The target is a signal transduction protein with CBS domains from Gammaproteobacteria.

Target sequence: MESIKVADYMHRKIVTLSPKMTLTGALKVLLDNQLTGAPVVDAHGMLAGFISEQDMIKRLLSASYHNSEFSYVSDLMRTEVLTVAPDDSVVEIAQMMAQQKPKIYPVCLDDRVVGIIDRHDIMRAIYNHLSKNHNVI

Starting minibinder, the first template: SSFYRELLKKYNLGLTEEEKKEVVELLEKYKDYFTKEEADEFFKNFYELMIESGYTEENREYYARNFMRSLRRFIRRMIEKKEAR

A model of the two together, with the target as the first chain:
């Protein structure tokens, strides 16, 4: 199981947001792609933050009541983001996911976003490993 | 102890003493690019992320690596902010 790598199960075609994007524009991107969150990436492809539908709901309700339609992704995004690397072990990530709520992780190589991996991807990797080995230890 | 060492005491990030030394050296190197309040907010935000996401001693090294990545991003962000203005 230590040989199962993030790079083998991550999605390389990723939906990203821009810090300069409006929150309404970001919401449209998430809805159009059926996503609950996405990494925020700057003009150089470097990770700038992360934003989720949960974070946006609170802000958009406030904006609706206060006519704050010009709020930007950079105003709401989380700037501190847990990431994984392509060579990281899927087992280590699965252990973290078992301790807390489901997570979507940006996959980064030197802060450049190269993919995304979520709980479903992790479960698929574990299933494939168990099916090949026929053992559970 | 320095202001940054006091932040490391205030926000227990699970870092070793060698890691703490590296953090302080890096923050001191770039201290002119950010305020003490900005540094405190960075530490607070990462600490809250750690707790929300399930920090334990068993996953300490993952969080230490992520803290260093976040610190580099914070510093880059502060440099870019100051040089753009």
């Amino acid at each position: 199981m230590e040989s199962i790598k993030v790079a083998d199960y991550m999605h390389r075609k990723i939906v990203t947001l821009s810090p300069k994007m409006t929150l309404t524009g970001a919401l449209k991107v998430l809805l159009d792609n059926q996503l609950t969150g996405a990494p925020v990436v700057d003009a150089h492809g470097m990770l700038a933050g992360f934003i989720s539908e949960q974070d946006m709901i609170k802000r958009l309700l406030s904006a609706s009541y206060h006519n704050s339609e010009f709020s930007y992704v950079s105003d709401l995004m989380r700037t501190e983001v847990l990431t994984v690397a392509p060579d990281d072990s899927v087992v280590e990530i699965a252990q973290m996911m078992a301790q807390q709520k489901p997570k979507i992780y940006p996959v980064c190589l030197d802060d450049r976003v190269v993919g995304i991996i979520d709980r479903h991807d992790i479960m698929r990797a574990i299933y494939n490993h168990l099916s090949k080995n026929h053992n559970v230890i | 102890s320095s202001f940054y060492r006091e932040l490391l005491k205030k926000y227990n990030l699970g870092l070793t003493e060698e890691e703490k030394k590296e953090v302080v050296e890096l923050l001191e190197k770039y201290k002119d690019y950010f305020t003490k309040e900005e540094a405190d907010e960075f530490f607070k935000n990462f600490y809250e992320l750690m707790i929300e996401s399930g920090y334990t001693e068993e996953n300490r090294e993952y969080y230490a690596r992520n803290f260093m990545r976040s610190l580099r991003r914070f510093i880059r962000r502060m440099i870019e902010k100051k040089e753009a203005r």

All structures and outcomes here are computational predictions, untested by experiment.

What do the binder mutations F46N, L49Y and N66M do? F46 rests on target E80, L49 covers target E80, V81 and L82, and N66 touches L82 while hydrogen-bonding to the target's T83 backbone.

Prediction: The calculation strongly disfavors this variant and cannot place it reliably. Disturbing three interface positions together may remove too much support.

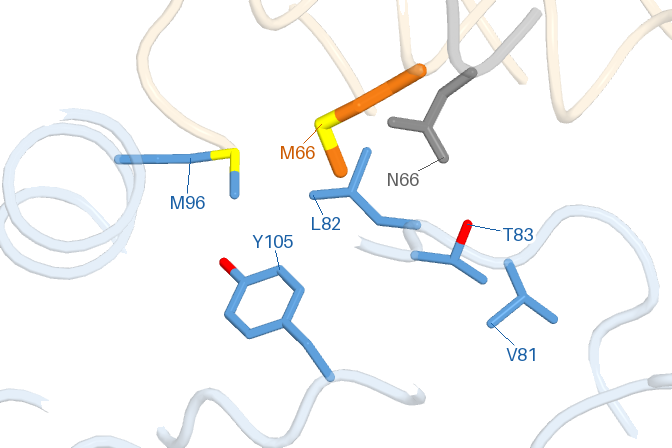
N66M near target L82 and T83, with the old side chain gray, the new one orange and target residues blue. Here and below, any dashes link polar atoms that lie close in one sampled model; the description keeps to bonds found in a majority of the models.

How does the template respond to N59T and R73E? N59 hydrogen-bonds to target Q99, while R73 meets target L47, bonds to the V81 backbone and forms a salt bridge with D111.

Prediction: The variant is inferior by the score. T59 only grazes target M96, and E73 only L47. Putting a negative charge near D111 is a plausible cause.

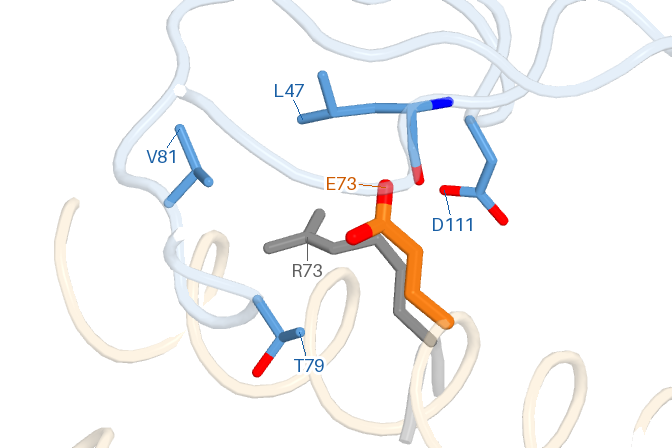
R73E beside target L47, V81 and D111.

What about S53W, G54T and Y62M? S53 brushes target L82 and Q100, and G54 brushes Q99 and Q100. Y62 lies against target L82 and M96 and bonds to the T83 backbone.

Prediction: This is a poorer predicted binder. W53 spreads over target L82 and Q100 through P102, T54 stays peripheral, and M62 retains only M96. Losing the ring at 62 may outweigh the tryptophan's added contact.

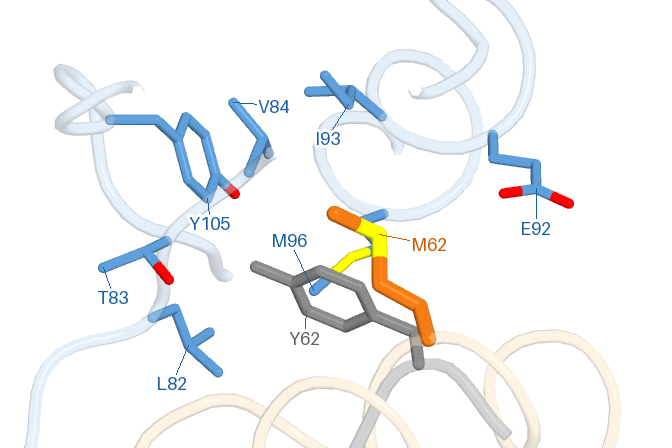
Y62M with target L82, T83 and M96.

What follows from N45R and Y62F? N45 scarcely reaches target E80, and Y62 contacts target L82, M96 and the T83 backbone.

Prediction: Strongly favored by the calculation, this variant becomes the template. R45 forms a salt bridge with target E80 and a hydrogen bond with T79. F62 gives up the backbone bond but nestles among target L82, M96 and Y105. Charge pairing and a fully nonpolar ring could each contribute.

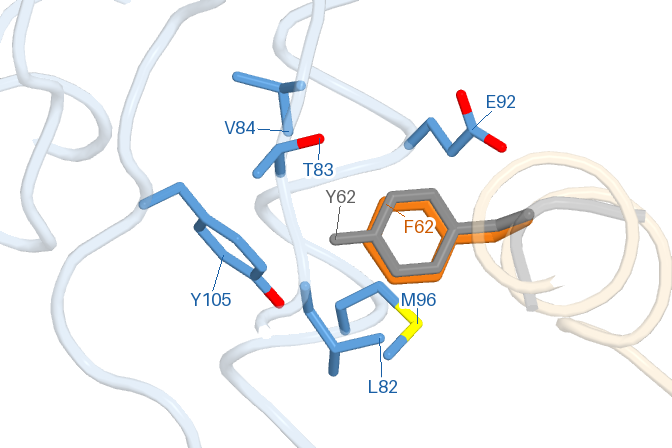
Y62F among target L82, M96 and Y105.

How do R45Y, S70H and R73Y fare? R45 engages target T79 and E80, S70 skims E80 and V81, and R73 holds target L47, V81 and D111.

Prediction: They are predicted to be severely damaging, and no dependable arrangement emerges. Replacing both arginines with rings presumably costs their salt bridges and may crowd the interface.

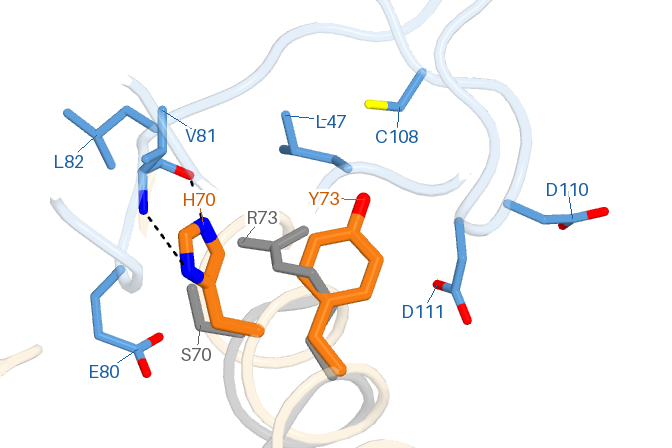
R73Y and S70H near target L47, E80 and D111.

What happens with L49I, T56S and Y63I? L49 spans target E80 through L82, T56 lightly touches Q99, and Y63 leans on target L82 and M96.

Prediction: The calculation disfavors the variant. I49 loses target V81, S56 has no lasting contact, and I63 merely grazes M96. Binder F62 also leaves target L82, suggesting that isoleucine's shape fills this nonpolar patch less well.

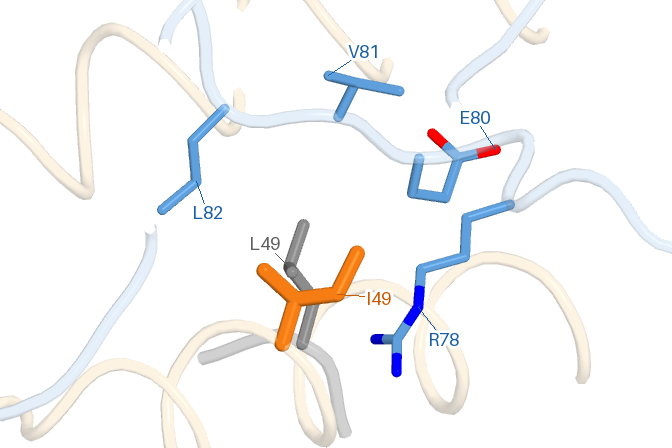
L49I beside target E80, V81 and L82.

What if the template takes E52D, F62I and R73N? E52 pairs with target R78, F62 meets target L82, M96 and Y105, and R73 contacts L47, V81 and D111.

Prediction: By the score, the result is inferior. D52 and N73 lack the old salt bridges, although N73 bonds to the backbone of target A48 and T79. I62 keeps only M96. The smaller side chains probably fall short of their former partners.

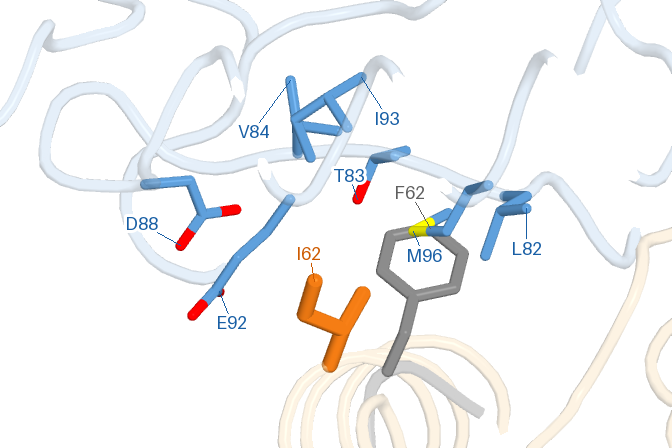
F62I near target L82 and M96.

How do F42I, R45M and S53L compare with the template? F42 rests on target E80, R45 bonds to T79 and E80, and S53 skirts target L82, Q99, K101 and P102.

Prediction: They give a much poorer predicted binder. L53 settles against target L82, K101 and P102, but I42 hardly reaches E80, and M45 touches it without a charge. Binder R77 also loses its E80 salt bridge, so leaving that acid unpaired may be the cost.

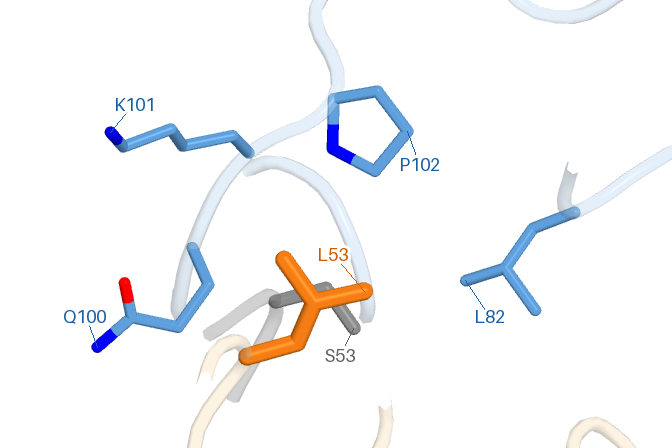
S53L with target L82, K101 and P102.

What is the effect of Y63F and R65K? Y63 lies on target L82 and M96, and R65 pairs with target E92.

Prediction: The mutations are predicted to be tolerated, ranking about level with the template, which is kept. F63 preserves both contacts, and K65 pairs with target D88 as well as E92. Keeping a ring and a positive charge appears sufficient.

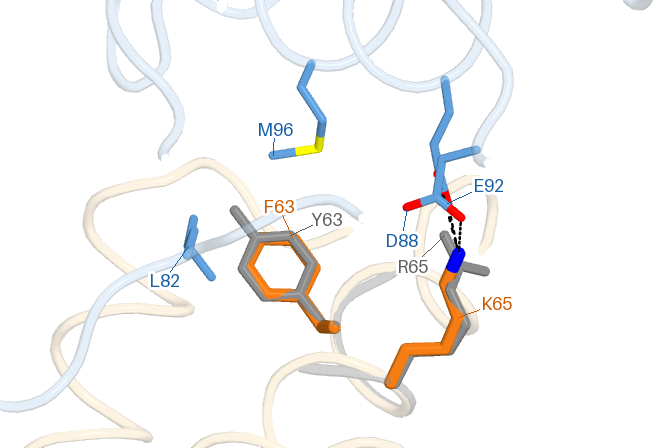
Y63F and R65K with target L82, D88, E92 and M96.

What comes of L49W and R73Y? L49 covers target E80 through L82, while R73 reaches target L47, V81 and D111.

Prediction: The variant is far inferior by the score, with no trustworthy placement. Tryptophan may be too bulky here, and tyrosine cannot replace arginine's charge, but neither mutation is tested alone.

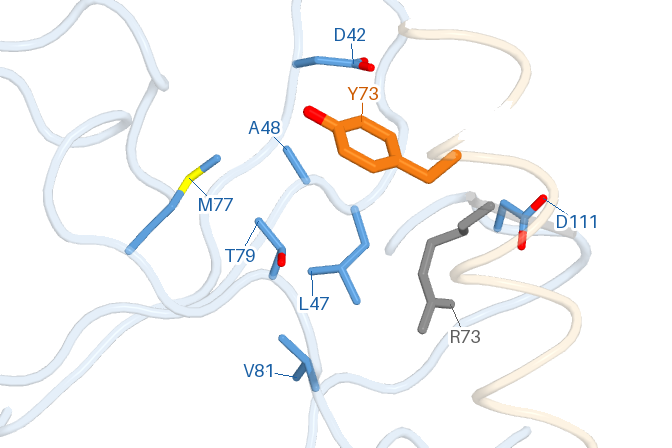
R73Y near target L47, V81 and D111.

How do G54Q and N66L perform? G54 just reaches target Q99, and N66 touches target L82 and bonds to the T83 backbone.

Prediction: The pair is heavily disfavored by the calculation. Q54 bonds to the target's Q99 backbone, while L66 touches L82 and T83 without a hydrogen bond. Binder R45 also loses its salt bridge to target E80. Leucine may be covering a backbone group that needs a polar partner.

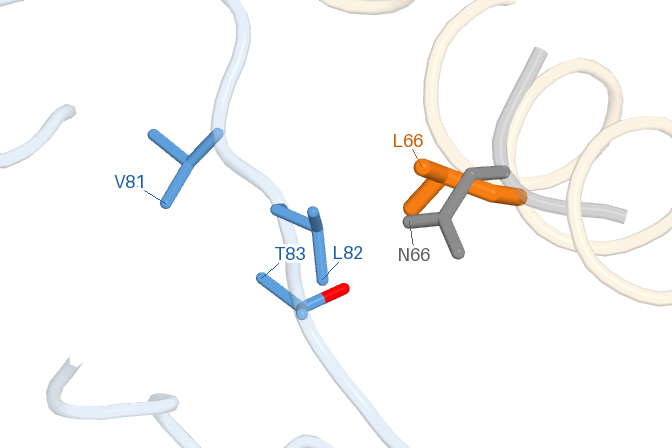
N66L beside target V81, L82 and T83.

And L49R with Y63L? L49 sits along target E80 through L82, and Y63 against target L82 and M96.

Prediction: The combination is predicted to be damaging. R49 contacts target L82 and R78, bringing two positive charges together. L63 retains only L82, which binder F62 releases. Repulsion and thinner nonpolar packing are both plausible reasons.

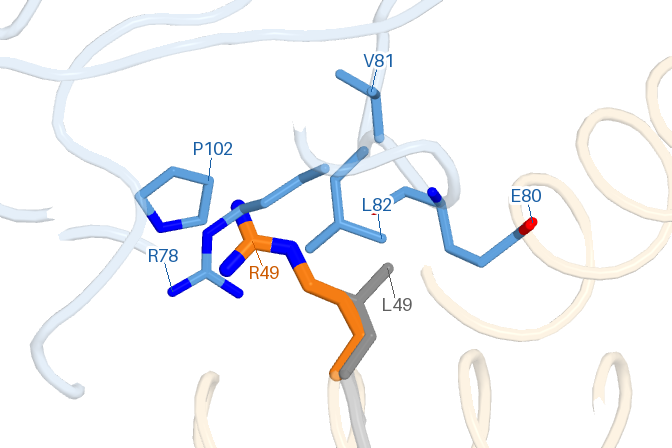
L49R near target R78, E80 and L82.

What do F42R and S53F bring? F42 leans on target E80, and S53 has faint contact with target L82, Q99, K101 and P102.

Prediction: A poorer predicted binder results. R42 gains a salt bridge to target E80 as binder R45 loses its own. F53 covers target R78, L82, K101 and P102, but binder L49 loses target V81. The new contacts seem to displace existing ones.

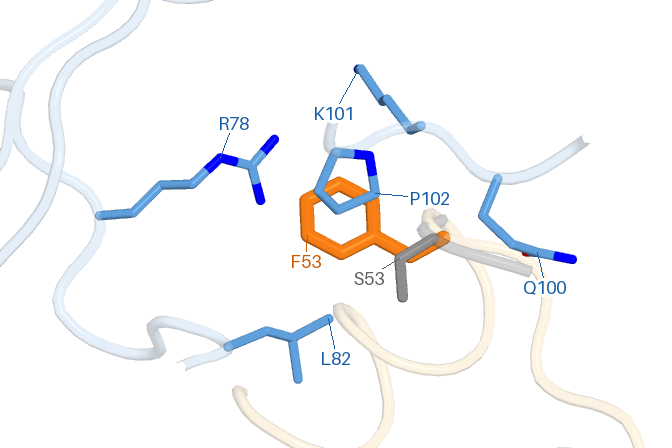
S53F among target R78, L82, K101 and P102.

Where do N59M and F62D lead? N59 touches target M96, and F62 lies among target L82, M96 and Y105.

Prediction: They are predicted to be highly damaging. M59 adds target Q99, but D62 keeps only M96. A charged carboxylate probably pays dearly for shedding water in this nonpolar site.

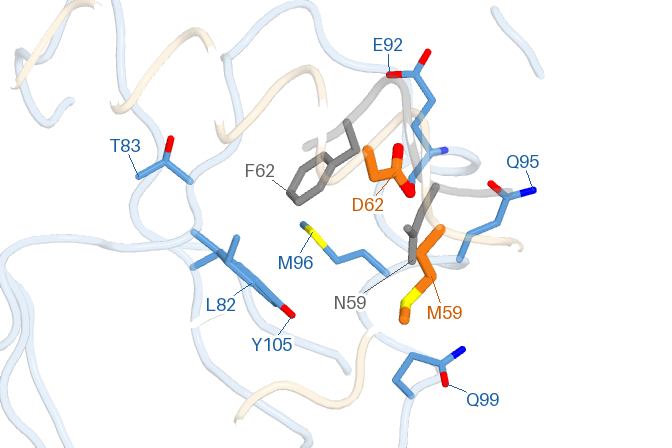
F62D and N59M near target L82, M96, Q99 and Y105.

What changes with G54N, S70N and R85Q? G54 grazes target Q99, S70 brushes target E80 and V81, and binder R85 has no steady partner on the target.

Prediction: The variant is superior by the score and becomes the template. N54 bonds to the target's Q99 backbone and, through its own backbone, to K101. N70 rests on target E80 and bonds to the V81 backbone, which binder R73 releases. Q85 stays uninvolved, so the asparagines are the likelier contributors.

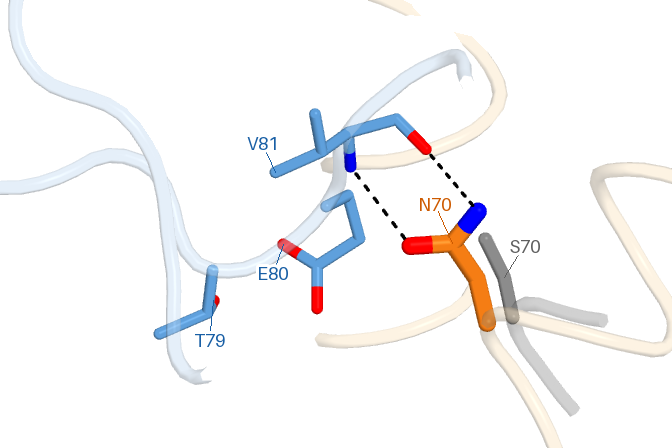
S70N beside target T79, E80 and V81.

How does this template take F42L, L49P and R73S? F42 touches target E80, L49 spans E80 through L82, and R73 meets target L47 and pairs with D111.

Prediction: The calculation strongly disfavors the variant, and the binder shifts position. L42 scarcely reaches E80, P49 has no stable contact, and S73 bonds to the target's L47 backbone. Proline may distort the binder's third helix, compounding the lost salt bridge.

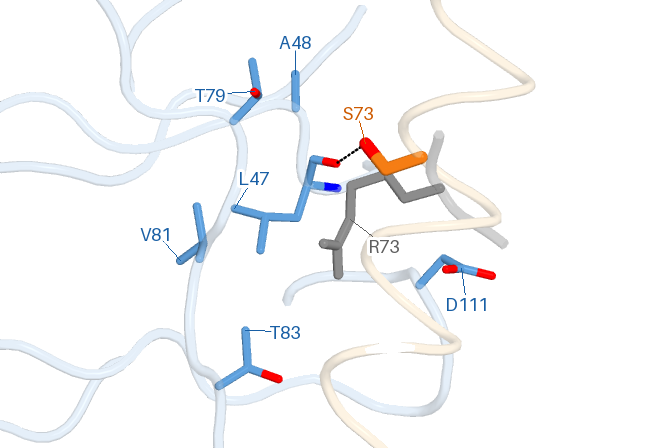
R73S near target L47 and D111.

The best design overall carries N45R, G54N, Y62F, S70N and R85Q. It is a far better predicted binder than the start, with a confidently modelled interface.

Its sequence: SSFYRELLKKYNLGLTEEEKKEVVELLEKYKDYFTKEEADEFFKRFYELMIESNYTEENREFYARNFMRNLRRFIRRMIEKKEAQ

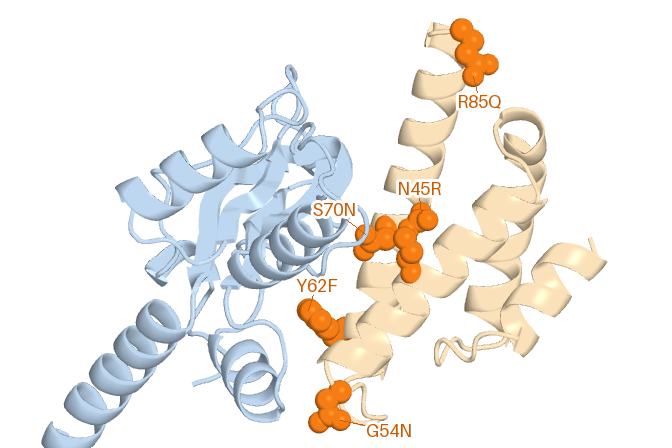
The final complex, with the target pale blue, the binder pale orange and side chains that differ from the start as orange spheres.

The predictions favor a nonpolar center over target L82 and M96, supplied by binder F46, L49, F62 and an aromatic ring at 63. Around it they favor complementary charges: binder R45 and R77 for target E80, binder R73 and R76 for target D111, and binder E52 for target R78. Asparagines at binder positions 54, 66 and 70 suit the target's exposed backbone.

The calculation disfavors variants that replace binder L49, N66 or R73, remove the ring at 62 or 63, strip the charge from R45, or enlarge S53. Because the mutations come in groups, these single-position preferences remain inferences.